Q: How does the starting nanobody sit on its target, a GntR family transcriptional regulator from Lactobacillaceae?

Target: MQVNDQSGLPYYEQLILHVKQQIVQGILQPGDRLPSVRDMARQEQLNPNTVSKAYKQLEAQQVITTVHGKGTYVRETAVVAGDSAQVVATKKQLFTLLTELRYLGVPLDEVVKWIKEAYQGVEQ

Nanobody: EVQLVESGGGLVQPGGSLTLSCAASGFAIYLLSMAWYRQAPGKKRELVAGVTFIGNTEYMDSVKGRFTISRDNAKNSVYLQMNSLRAEDTAVYYCAARYPFLTSPGYWGQGTLVTVSS

Structure prediction before any mutation:
């Protein structure tokens, strides 16, 4: 069942982003084991179908893998996939946002400051 | 070093209100599922209220409608608004945190005492 995103993204997309954020920040590392779909749904009060959808999409993106009889793990190559069509598409979205920021009068040195904060893991 | 520091406890009369705060340092709480527990003398520590990393909340039955948990990710803090306090709410209140995608043990604060007495 899809979640109304009145306060943001659908829950399955939020799960996907949180996994990626924890990988980027080094909290989740290649080879780490994730909770099962059932355990994650129970502990985080989510519909199991929502968690399953998120895990399937993460697996399709080669972020995680399921090892039969052993569980679900962060892939050894989760952050070393190299350049891809996804990087190109994400760059286009970023440039659209940068145009909006320039229109709103945000100076370059402020944007650079934000980028450094994001890459260092500092919260705004 | 990862720390959770509770504040806001104190002495309050029955029917009164208190707001507990939990300030986190050394990690970003937006990645965490957060909760308040309490322990009265001679009793087991019990879950009072929780808020998951996505924002879903849960409450023990005896505090539903009286207590509200909230999180402020920008201030890296979690709060427990306690209204209509009763003598049975007297306990040391602990803030707790865990990473939802790891199977490691959670983190705990040192606790703050709430006394509800005439």

A: The binder's CDR3 sets F101 among target L15, H18, V19, Q22, L28 and M40, while CDR2 lies against target Y11 and E44 to L46. Binder S33 hydrogen-bonds to target E44, and binder R98 forms a salt bridge with it. Numbering is sequential along each chain. Every structure and binding outcome here is computed rather than measured.

Q: What does the first round, S33E/T57D/P100A, do to the binder?

A: Predicted affinity is lower, so the start remains the working design. Binder S33 and P100 originally contact target E44, and the variant has no reliable pose. Added negative charge near that glutamate may be unfavorable, but no replacement is tested alone.

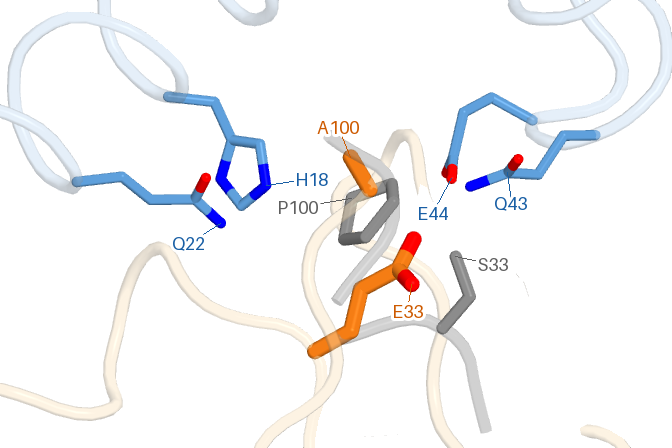
P100A and S33E near target Q43 and E44, with old side chains gray, new ones orange and target residues blue. Each close-up shows one of several predicted models, with close polar atoms joined by dashes; the text follows the consensus of the predictions, so the two can differ.

Q: What about I54L/E58K?

A: It comes out ahead in the prediction and becomes the working design. Leucine keeps isoleucine's contacts with target Y11, L15 and L46 and adds Q14, while lysine rests against target Q45 as glutamate does. Either leucine's shape or the charge reversal could be responsible.

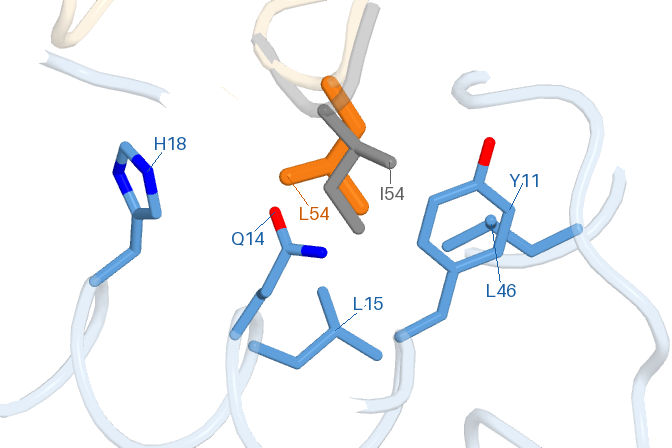
I54L beside target Y11, Q14, L15 and L46.

Q: And L54I/K58N?

A: This is a poorer predicted binder, so L54 and K58 stay. Isoleucine loses target Q14 and L15, and asparagine only grazes target Q45. The binder also shifts, giving up hydrogen bonds to target Y11, Q22 and Q25.

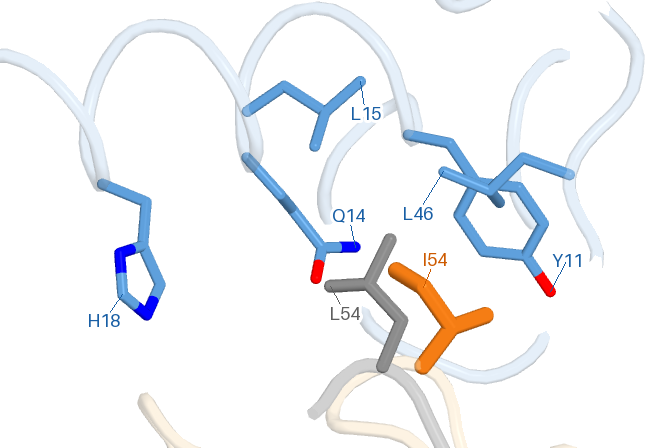
L54I with target Y11, Q14, L15 and L46.

Q: How does F101L fare?

A: Predicted affinity is far lower, and F101 stays. Its ring occupies a largely hydrophobic target pocket that the smaller, branched leucine may fill poorly, though the variant cannot be placed with confidence.

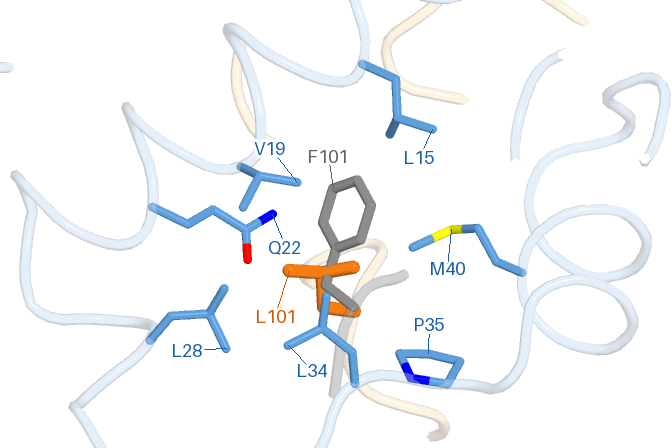
F101L among target L15, V19, L28 and M40.

Q: What happens with L102K?

A: It is predicted to be harmless, but is not adopted. Lysine trades packing against target L28 for a salt bridge to D32 and a hydrogen bond to the I27 backbone. Binder N56 meanwhile loses its bond to target Y11, so gains and losses may cancel.

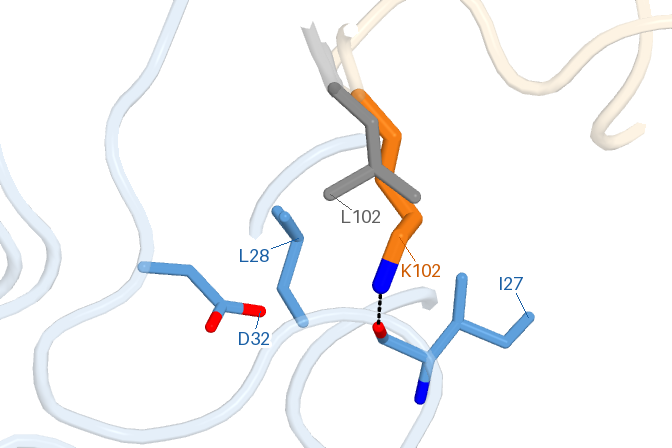
L102K near target I27, L28 and D32.

Q: What does F101Q do?

A: The variant is predicted to bind far more weakly and is dropped. No dependable pose emerges, but a polar amide is plausibly a poor substitute for phenylalanine against target L15, V19, L28 and M40.

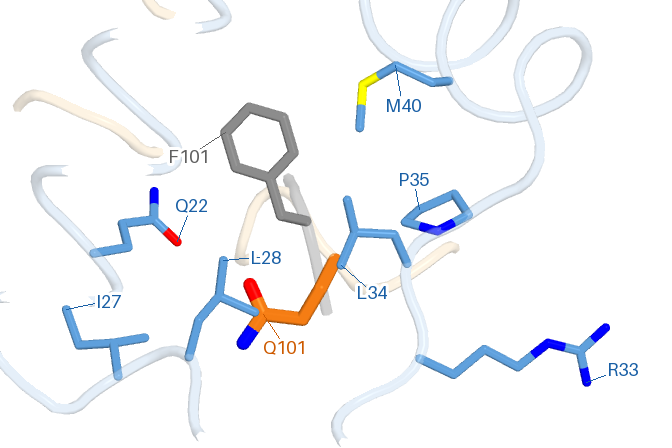
F101Q laid onto the earlier design's pose, near target Q22, L28 and M40.

Q: And L102V?

A: Predicted affinity is about unchanged, and L102 stays. Valine touches target L28 just as leucine does. Together with the lysine result, this suggests a tolerant position.

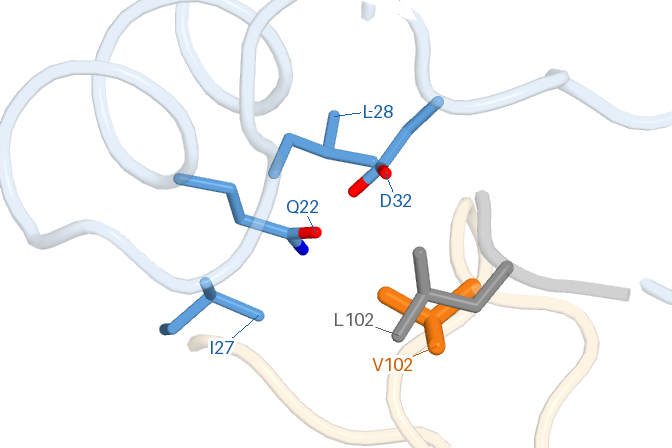
L102V beside target I27 and L28.

Q: How does the round with N56F/R98Y/F101Y go?

A: It comes out behind in the prediction and is set aside. Binder F56 contacts target Y11 and Q45 without asparagine's hydrogen bonds, and Y98 loses the salt bridge to target E44. In a shifted pose, binder Y101 leaves most of the pocket to lie against target L28, L34 and P35. Any of these could contribute.

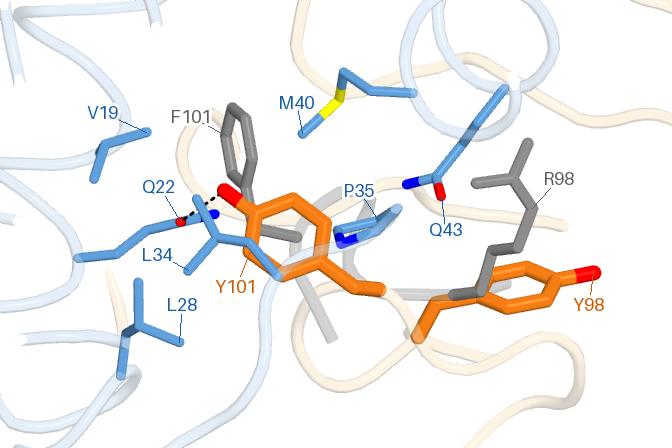
F101Y and R98Y with target L28, L34, P35 and Q43.

Q: What about Y99T?

A: The replacement is predicted to be harmful, so Y99 stays. Tyrosine leans on target I27, and threonine may offer nothing in its place, but without a trustworthy pose the cause is uncertain.

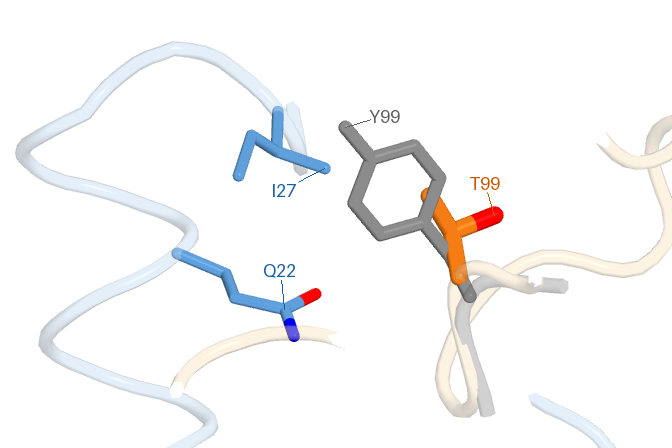
Y99T near target Q22 and I27.

Q: And N56I?

A: Predicted affinity is higher, and I56 joins the working design. Asparagine hydrogen-bonds to target Y11 and the backbone of E44 and Q45, whereas isoleucine nestles against Y11, Q45 and L46. This patch seems to reward nonpolar packing over those bonds, perhaps because an amide must shed water to form them.

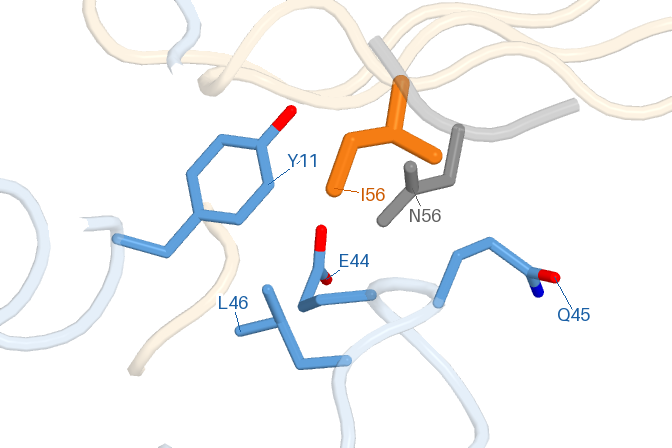
N56I beside target Y11, Q45 and L46.

Q: What comes of L31F/K58N/Y99N?

A: The variant is predicted to bind more tightly, and all three are carried forward. Binder F31 lacks leucine's backbone bond to target Q22, but extends its packing from Q22 and I27 to Q21, Q25 and V122. Binder N58 adds a hydrogen bond to target Q45, and N99 exchanges contact with target I27 for a hydrogen bond to Q22. Their contributions cannot be separated.

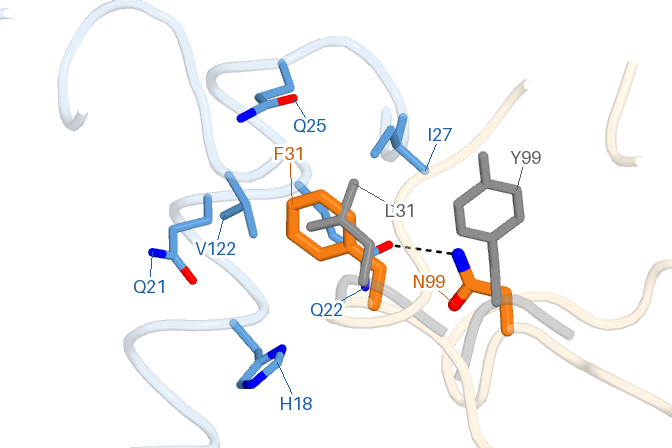
L31F and Y99N with target Q21, Q22, Q25, I27 and V122.

Q: How about G26T/P100S?

A: It falls far behind in the prediction and is discarded. Neither residue at binder position 26 steadily touches the target. Serine keeps proline's contact with target E44, hydrogen-bonds to it and reaches M40, while binder R98 loses its bond to the target Q43 backbone. These contacts hardly explain so large a drop; proline may hold CDR3 in shape, or glycine may allow a turn in CDR1.

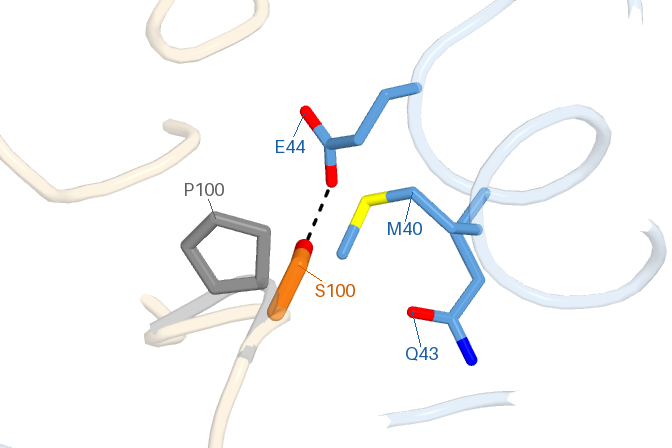
P100S near target M40, Q43 and E44.

Q: What does F27V/F53Q/F101L give?

A: A poorer predicted binder, which is not kept. Binder V27 loses target I27, and L101 loses target L15, H18, L28 and L34. Binder Q53 hydrogen-bonds to target H18 and E44, where phenylalanine packs, but that apparently cannot offset the removal of three aromatic rings.

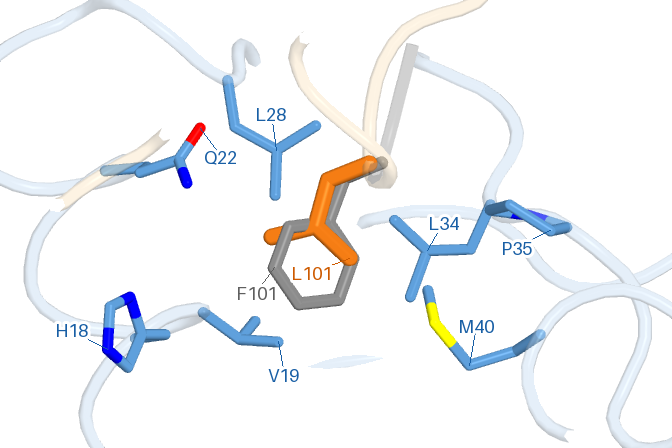
F101L among target V19, Q22, L28 and M40.

Q: And F27L/S33M?

A: Predicted affinity is lower, and the working design stands. Binder L27 only brushes target I27, and methionine forfeits serine's hydrogen bond to target E44. The longer side chain may also disturb its neighbors, since binder N58 and R98 lose hydrogen bonds too.

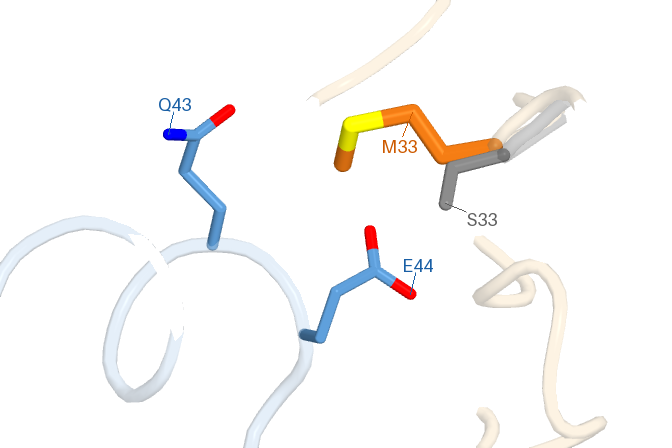
S33M beside target Q43 and E44.

Q: What happens with N58M/R98S/F101M?

A: This set is predicted to be very harmful and is dropped. Binder positions 58 and 98 let go of target Q45, Q43 and E44, salt bridge included. The pose moves, leaving binder M101 outside the pocket, skimming target P35 and D39.

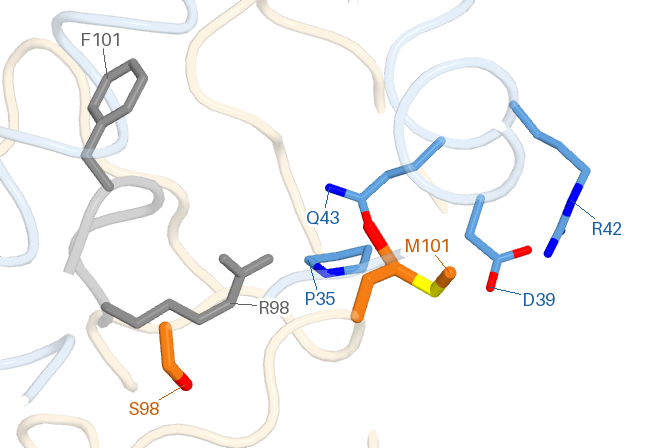
F101M and R98S near target P35, D39 and Q43, with the old binder laid onto the new pose.

Q: And F101M alone?

A: It comes out about level in the prediction, and F101 is retained. Methionine keeps the ring's pocket contacts except target M40, perhaps because it is long, flexible and nonpolar. The previous round's drop therefore seems to involve N58M or R98S, alone or in combination with the other replacements.

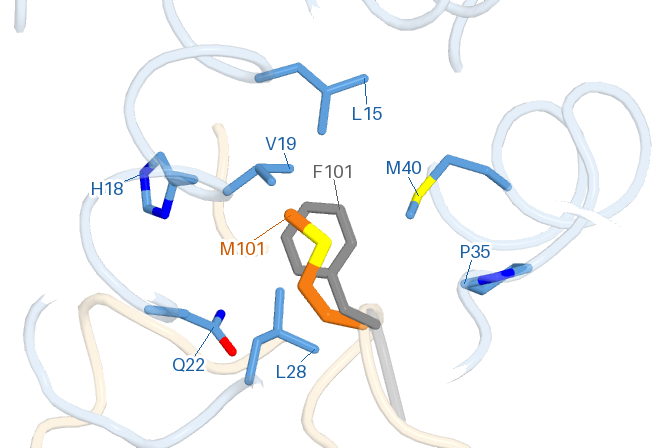
F101M among target L15, H18, V19, Q22 and L28.

Q: How does Y30P/L54I/N99I fare?

A: It is predicted to bind much more weakly and is not adopted. Proline removes tyrosine's hydrogen bonds to target H18 and Q21, and binder I99 loses the bond to target Q22. Binder I54 keeps leucine's partners, but the pose changes and binder F31 leaves target Q22 and I27. Lost polar anchors or a reshaped CDR1 could explain this.

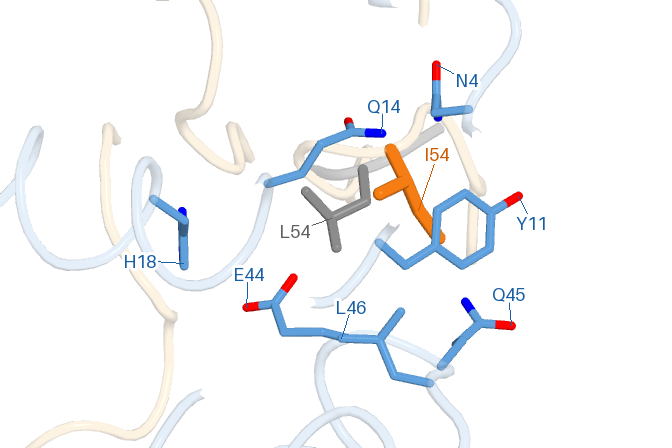
L54I with target Y11, Q14 and L46.

Q: Which design is best overall?

A: The one carrying L31F/I54L/N56I/E58N/Y99N relative to the start. Its predicted affinity is far higher than the starting design's, and its interface is modelled with moderate confidence.

Final sequence: EVQLVESGGGLVQPGGSLTLSCAASGFAIYFLSMAWYRQAPGKKRELVAGVTFLGITNYMDSVKGRFTISRDNAKNSVYLQMNSLRAEDTAVYYCAARNPFLTSPGYWGQGTLVTVSS

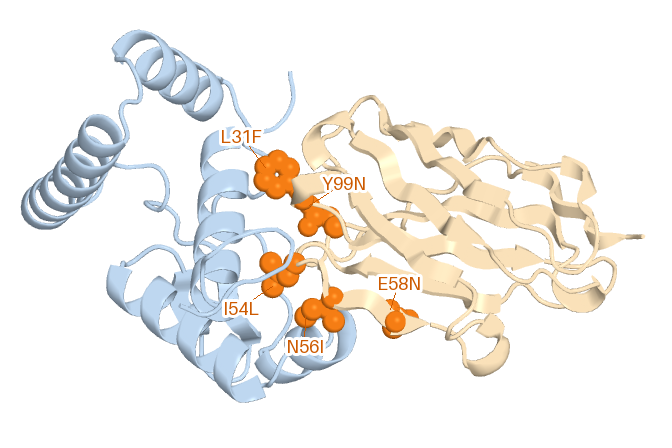
The whole final complex, with the target pale blue, the binder pale orange and side chains that differ from the start as orange spheres.

Q: What does this target want from a binder?

A: The predictions favor a large nonpolar side chain at binder position 101, phenylalanine or methionine, in the pocket around target L15, V19 and L28. They also favor hydrophobic packing against target Y11 and L46 from binder L54 and I56, of which only I56 is shown to help by itself.

Around these, the favored design holds target E44 with a small hydroxyl at binder S33 and a positive charge at R98. Aromatic binder residues 27, 30, 31 and 53 cover the surface around target H18, Q21 and I27, while binder N58 and N99 hydrogen-bond to target Q45 and Q22. Support for these choices comes from grouped replacements, so each is less certain. Binder position 102 accepts leucine, valine or lysine.

The predictions argue against leucine or glutamine at 101, threonine at 99, and combinations that remove S33, R98, P100 or Y30. Extra hydrogen bonds or salt bridges alone do not guarantee higher predicted affinity.